# A minibinder against a Lentzea DUF4241 protein, side chain by side chain

Let's begin with the surface that the binder covers. Our target is a DUF4241 domain-containing protein from Lentzea, and the site takes in a helix and loop near its N-terminus, parts of several strands and loops, and the very end of the chain. It offers tyrosine rings, nonpolar patches, exposed backbone and several aspartates. An 89-residue minibinder lays two helices across it.

Here is the target: MDLDVFVPELIRRNWAWADLNSPCGALPQWIERAGDLVADGEIVWSTPDDAPFGEAAHEVPPGTYPVFIGTDGYSADDGRTRYDVRVVFIALAGPEKLAAATWRHDQAGLMTVENYTWLASAKANEFVTGETFARLKDAVLSAESVHRRGPWPNEVVDPDSGLNVLLFPSYDGGSGISCIELVDEDELVGLLHFSYGI

And here is the starting binder: MDKPLTPDQQHRLNIHLEDIASFQKFAAANALSSDPEIHAAIRETIPVINMFLEKIPEQFPEQPSVRDSLLSQFKSIRKKLKQILEDNS

Predicted complex (target, then binder):
Amino acid sequence: MDLDVFVPELIRRNWAWADLNSPCGALPQWIERAGDLVADGEIVWSTPDDAPFGEAAHEVPPGTYPVFIGTDGYSADDGRTRYDVRVVFIALAGPEKLAAATWRHDQAGLMTVENYTWLASAKANEFVTGETFARLKDAVLSAESVHRRGPWPNEVVDPDSGLNVLLFPSYDGGSGISCIELVDEDELVGLLHFSYGI
Amino acid sequence: MDKPLTPDQQHRLNIHLEDIASFQKFAAANALSSDPEIHAAIRETIPVINMFLEKIPEQFPEQPSVRDSLLSQFKSIRKKLKQILEDNS
Repeated sequence: MDLDVFVPELIRRNWAWADLNSPCGALPQWIERAGDLVADGEIVWSTPDDAPFGEAAHEVPPGTYPVFIGTDGYSADDGRTRYDVRVVFIALAGPEKLAAATWRHDQAGLMTVENYTWLASAKANEFVTGETFARLKDAVLSAESVHRRGPWPNEVVDPDSGLNVLLFPSYDGGSGISCIELVDEDELVGLLHFSYGI
Repeated sequence: MDKPLTPDQQHRLNIHLEDIASFQKFAAANALSSDPEIHAAIRETIPVINMFLEKIPEQFPEQPSVRDSLLSQFKSIRKKLKQILEDNS
């Protein structure tokens, strides 16, 4: 089973039901693979240079997890198309378990947004220096970055473990975030993160 | 009365309208719910609405009709969500 086809369709098929159980807004214009997260510990999608808000969704075993994103394009004030990412889905298991999963609300939080978000495990963030953080933030916010529909920054922060961070452009201004857990027989098999507009 | 929306303002409006539709459906579907997971989702959604109510005046400074319509709709949703929690306490 090709996850690059399966996961976007899983999200589309279940979006209306998920919205009735944990409001998640409109279906994004594109849902597609954005790469992999090499993770250990809690997985967090946030804007880390604001005060921490939202808790990590869940601790995960060490592993490499496919990441999918929901993207919208819009006309910006500069007359150019700009893109933002308002959905991040992490596949923690294969297609059979994802298909069998129950969708369960986990949390909503507040986020002060500076036009970007950061996806990483908490352990990966321990390797991020201030210089690396500033460089990656500048990269995701660059004109080249915000006017194309990916790829966006993906950087290994510890070569020994392969732990990496992924960055995405976001709305200008603050937004709330929520998570829906996908659970199969008490096993966490997926994490659907989404944000609201401001 | 309202000045024309800029493209960025139009995008923000479109997203707010989609969020309103989502929240309205959520409230309507769960109007009689005593499910603890739904109640947790409601308690976590209310602060998000409060943030929108705080930010909307800054986002639409020269469009009072748009601003007032958005504020009214989010306040109505918040009231419905609070009622769901109160009815099942």

Every effect we discuss rests on a model's assessment of a predicted interface, so structures and outcomes alike are computed, not measured. Each candidate is made from the best design so far and compared with it.

## T6R and D8V

We start near the binder's N-terminus with T6R and D8V, which together make it far less likely to bind, by the model. Originally, T6 in the opening loop and D8 in helix 1 both hydrogen-bond to target D77. After the replacements, the model cannot place the binder reliably. Disrupting those bonds is a plausible cause, but we cannot divide the blame.

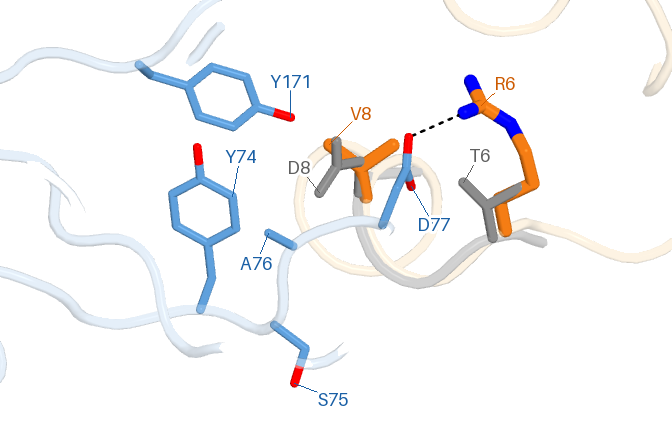
T6R and D8V near target A76 and D77, with old side chains gray, new ones orange and target residues blue. In every panel, a dashed line is a polar contact in that particular model; the text follows the consensus of the predictions, so the two can differ.

## S22A

With S22A, in helix 1, the modelled interaction gets much weaker. The binder's serine hydrogen-bonds to target D19 and to the backbone of target C24 and G25. Alanine lacks only the hydroxyl, yet no convincing complex emerges, which suggests that this little group anchors the helix.

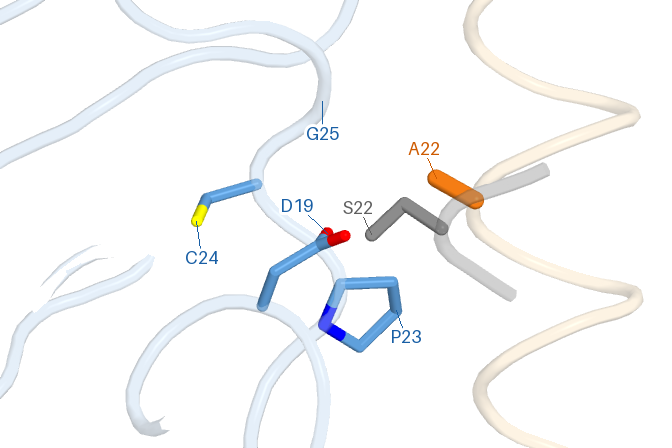
S22A beside target D19, C24 and G25.

## D8K

D8K reverses a charge in helix 1 and is predicted to be tolerated, with no real change. The lysine keeps a backbone hydrogen bond to target D77, removes the like-charge pairing there and forms a salt bridge with target D172. However, packing on target A76 and another bond to D77 disappear. The gains and losses may cancel, and we keep aspartate.

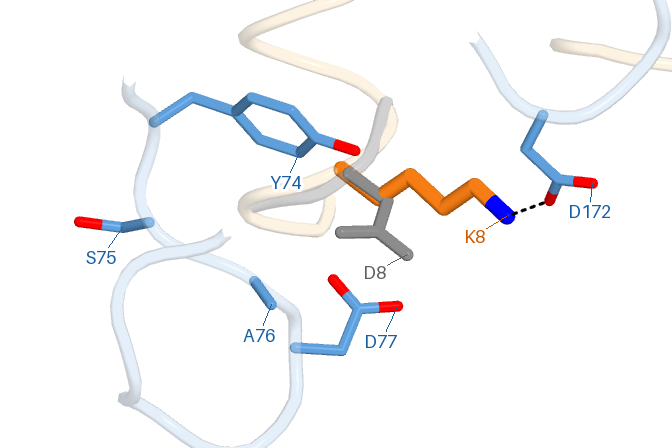
D8K with target A76, D77 and D172.

## F26R and E37L

Next come F26R in helix 1 and E37L in helix 2, a pair predicted to be severely damaging. Binder F26 rests against target N21 and P23, while E37 only grazes target R104 and H105. The candidate has no dependable placement. We might suspect the loss of the ring, since aromatics pack well on proline, but neither replacement is tested alone.

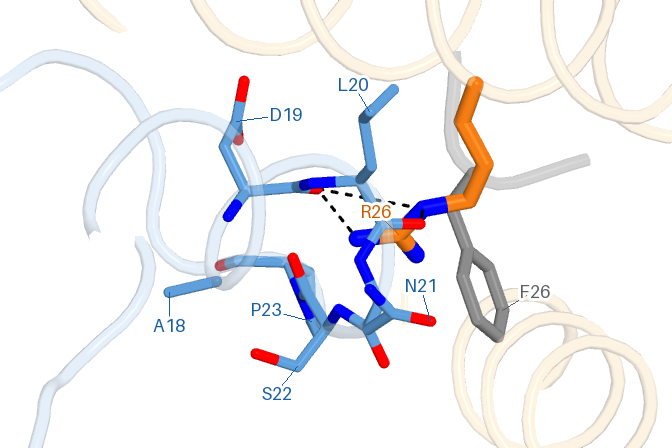
F26R near target N21 and P23.

## H11F

H11F leaves the design much less likely to bind, by the model. In helix 1, the histidine lies against target Y74 and Y171. Phenylalanine would seem a natural partner for tyrosines, yet the binder's position becomes uncertain. Apparently an aromatic ring alone is not enough.

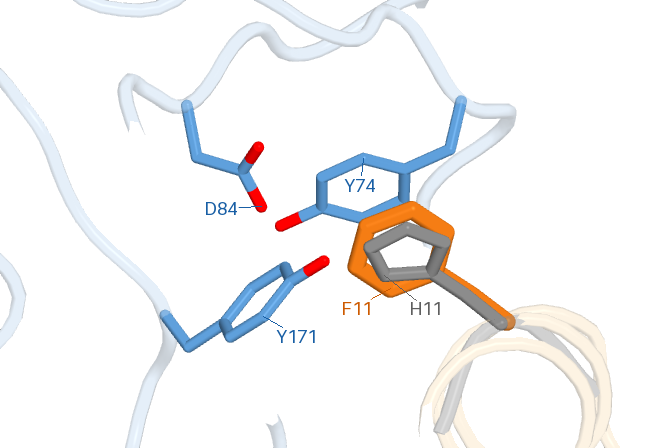
H11F laid onto the earlier design's pose, with target Y74, D84 and Y171.

## A29L

Further along helix 1, A29L makes the modelled interaction weaker. Leucine contacts target L20 just as alanine does, but the neighbouring binder N30 loses its hydrogen bond to that residue's backbone. Perhaps the branched side chain fits only by displacing its neighbour.

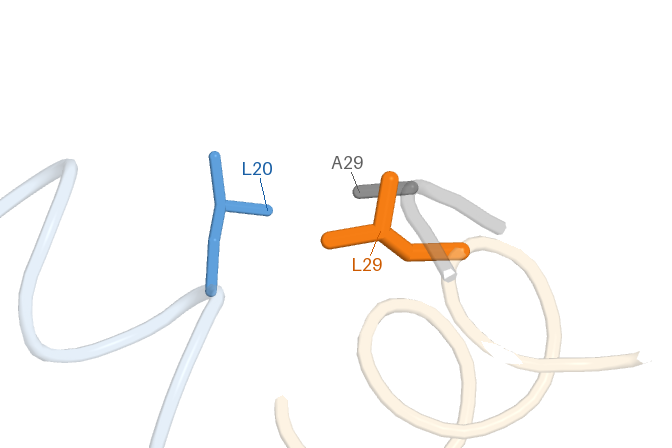
A29L beside target L20.

## H11M

Back at binder position 11, H11M is predicted to be highly damaging. Flexible methionine might have adapted to target Y74 and Y171, but the model finds no arrangement it can trust. Taken with H11F, this suggests that histidine's polarity or its particular shape matters here.

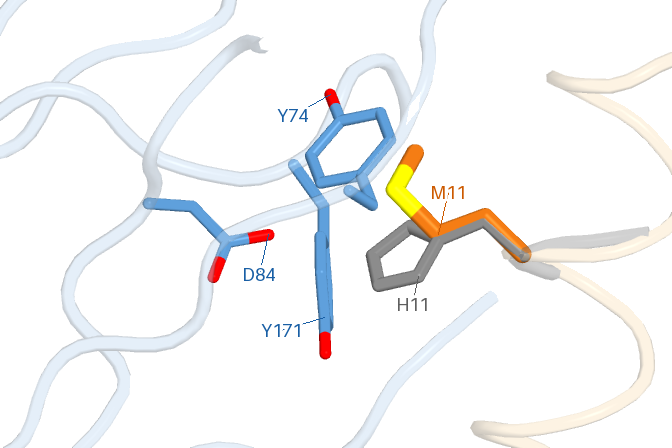
H11M overlaid on the earlier design's pose, near target Y74, D84 and Y171.

## A29H

A29H makes the design more likely to bind, by the model. Histidine touches the same target residue as alanine, L20, and binder N30 keeps the hydrogen bond it loses with leucine. A flat, polar ring may cover this spot without disturbing its neighbour, although the contacts alone do not explain the gain. We carry A29H forward in the best design so far.

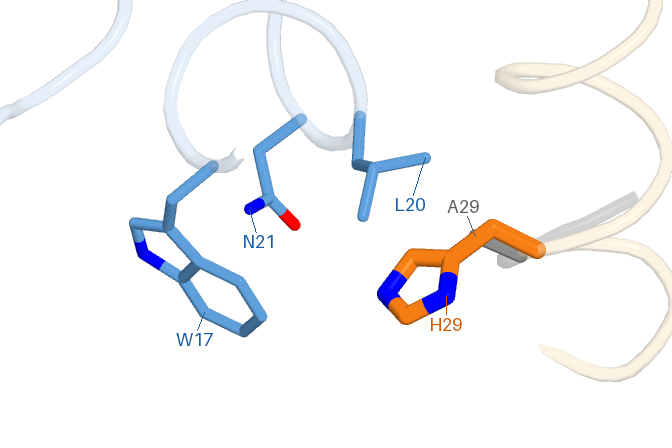
A29H with target W17, L20 and N21.

## S22H

On that background, S22H makes the modelled interaction far weaker. The binder's serine here bonds to target D19 and the backbone of target G25. Histidine can form hydrogen bonds too, but it gives no reliable complex, probably because the ring is too large to sit so near the target's loop.

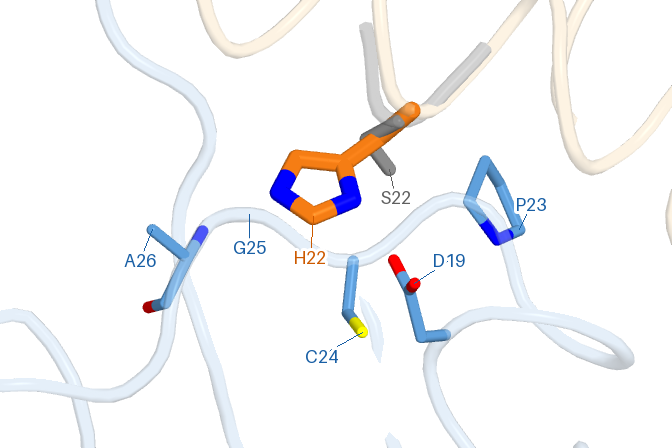
S22H near target D19, C24 and G25.

## S22Y

S22Y is also predicted to be severely damaging. Tyrosine offers a hydroxyl, but holds it much further out than the one that reaches target D19 and G25, and the binding geometry is left unresolved. With alanine and histidine in mind, we can infer that this position needs both small size and hydrogen bonding.

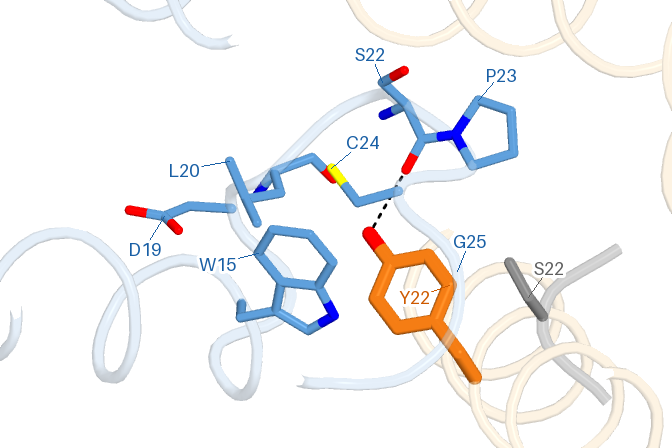
S22Y among target W15, D19, P23 and G25.

## N30Y

With N30Y, late in helix 1, the design is far less likely to bind, by the model. Asparagine's bond to the backbone of target L20 gives way to hydrogen bonding and packing with target N21. Binder D8 gains a contact with target A76, but binder I15, E37 and I38 lose theirs with target Y171, R104 and N21, respectively. The bulky ring seems to unsettle both helices.

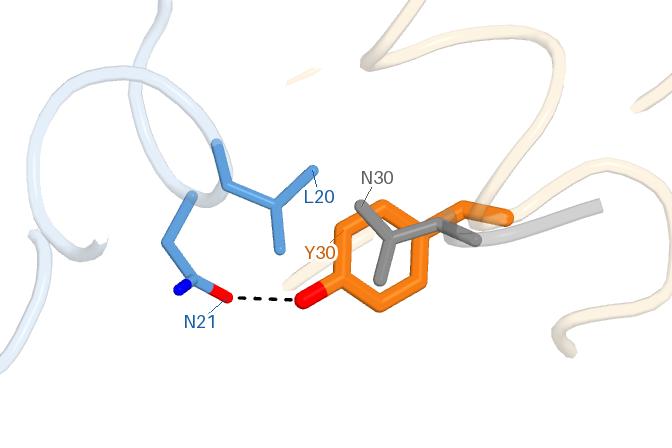
N30Y beside target L20 and N21.

## R12M and H16M

Now we put two methionines into helix 1, R12M and H16M, and the modelled interaction gets much weaker. Binder R12 packs against target Y171 and hydrogen-bonds to it and to the backbone of target D172 and I198. Binder H16 also leans on I198. The candidate yields no trustworthy structure of the complex. Methionine cannot reproduce arginine's polar network, a likely cost, though either replacement could contribute.

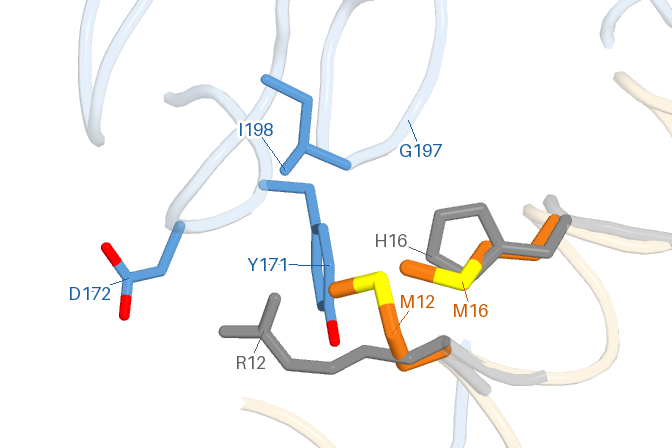
R12M and H16M laid onto the earlier design's pose, with target Y171, D172 and I198.

## Q59R

In helix 2, Q59R is predicted to be advantageous. Glutamine touches target I198 and bonds to its backbone. Arginine keeps that bond and adds a salt bridge to target D172, while binder I15 and D19 lose their contacts with target G197. A positive charge plausibly suits this acidic corner by the target's C-terminus. Q59R joins A29H in the best design so far.

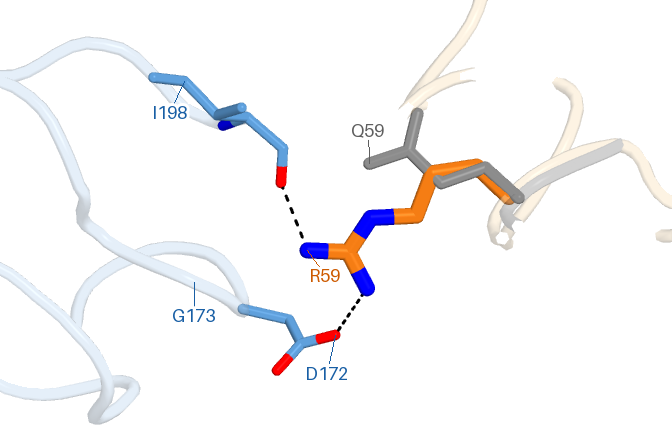
Q59R with target D172, G173 and I198.

## I15E

I15E, in helix 1, leaves the design much less likely to bind, by the model. Isoleucine sits against target Y171, whereas with glutamate the binder has no well-defined position. We may be paying twice, by removing nonpolar packing and by bringing a negative charge near target D84.

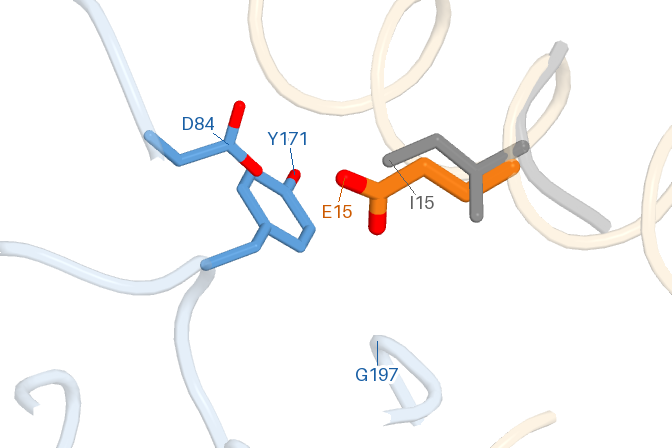
I15E overlaid on the earlier design's pose, near target D84, Y171 and G197.

## E37R and I38V

The modelled interaction gets weaker with E37R and I38V, neighbours in helix 2. Where glutamate only brushes target R104, arginine lies against it, bringing two positive charges together. The shorter valine loses isoleucine's contact with target N21. Further away, binder R12 and R59 both lose salt bridges to target D172. Repulsion and lost packing are both reasonable explanations, and this pair cannot separate them.

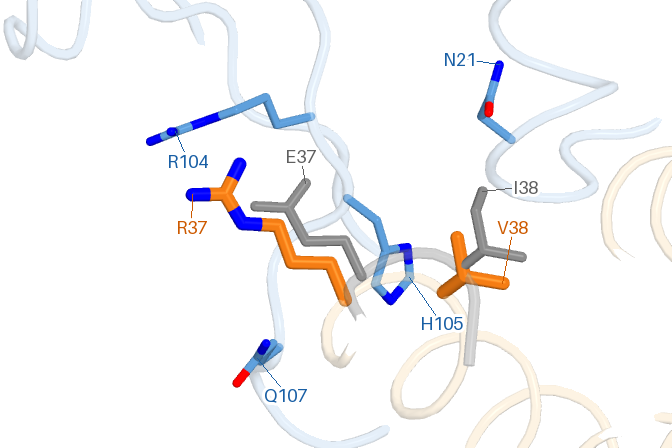
E37R and I38V near target N21, R104 and H105.

## I15K and T45I

Together, I15K and T45I are predicted to be tolerated, leaving things about level. In helix 1, lysine trades packing on target Y171 for a salt bridge with target D84, but also approaches the positive target R86. In helix 2, isoleucine settles against target P23, which threonine hardly reaches. The contrast with I15E suggests that charge matters at position 15, although T45I could be masking a cost. Neither replacement is carried forward.

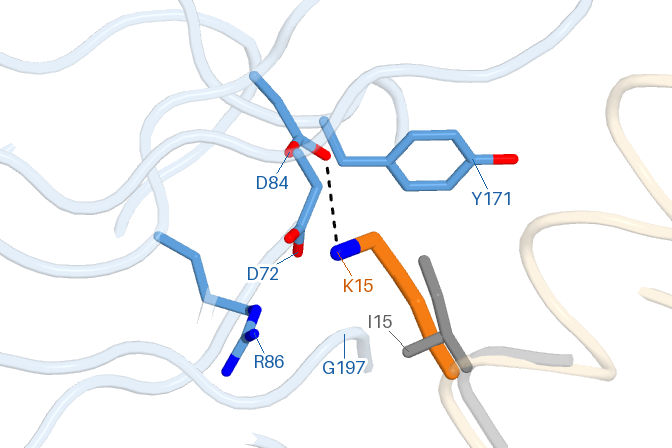
I15K with target D84, R86 and Y171.

## K25R and A41V

With K25R in helix 1 and A41V in helix 2, the modelled interaction gets stronger. Lysine only skims target L20, whereas arginine forms a salt bridge with target D19. Valine keeps alanine's contact with target H105 and offers more nonpolar surface. Either or both could supply the gain, and we keep the two together.

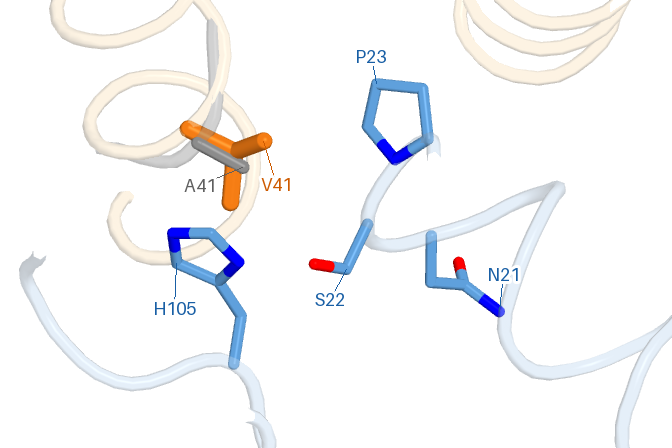
A41V near target N21, P23 and H105.

## K25R, A29H, A41V and Q59R together

The best design overall carries these four replacements. It is far more likely to bind than the starting design, by the model, and its interface is predicted with confidence.

Here is its sequence: MDKPLTPDQQHRLNIHLEDIASFQRFAAHNALSSDPEIHAVIRETIPVINMFLEKIPERFPEQPSVRDSLLSQFKSIRKKLKQILEDNS

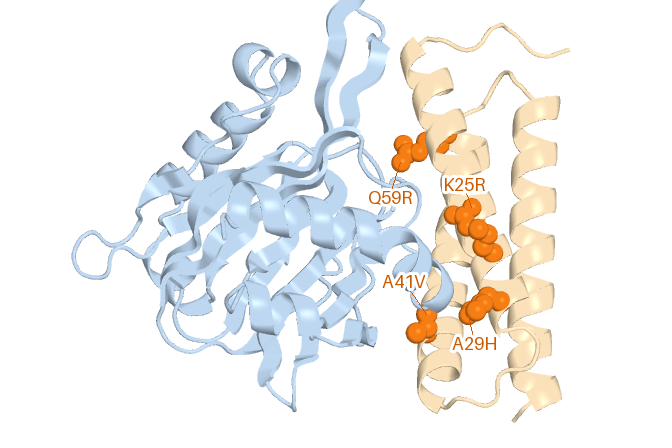
The whole final complex, with the target pale blue, the binder pale orange and side chains that differ from the start as orange spheres.

## What this target wants from a binder

So what do the predictions favor? The clearest evidence lies in helix 1. Binder position 22 calls for serine, small enough to hydrogen-bond close against target D19 and G25. Position 11 favors histidine against target Y74 and Y171, and position 30 favors asparagine, bonded to the backbone of target L20, over tyrosine.

Around these, binder T6 and D8 hold target D77, R12 and H16 engage the region of target D172 and I198, and F26 covers target P23. The case for keeping them comes from paired replacements, and position 8 also accepts lysine. Binder F23, V48, M51 and F52 supply nonpolar packing around target Y196 and I198, though no candidate tests them.

The predicted gains come around this core: histidine at binder position 29 against target L20, arginine at 59 near the target's C-terminus, and arginine at 25 facing target D19 in combination with valine at 41 on target H105. In the final complex, R59 keeps its bond to the backbone of target I198 but not its salt bridge to D172, so that bridge is an uncertain explanation for its benefit.

The predictions argue against removing the hydroxyl or adding bulk at binder position 22, and against nonpolar substitutes at 11, glutamate at 15, leucine at 29 and a large ring at 30. They also disfavor a positive charge facing target R104 combined with a shorter side chain at binder position 38. What they favor is a binder that preserves its close-fitting polar contacts and nonpolar packing, then places positive side chains within reach of the target's acidic groups.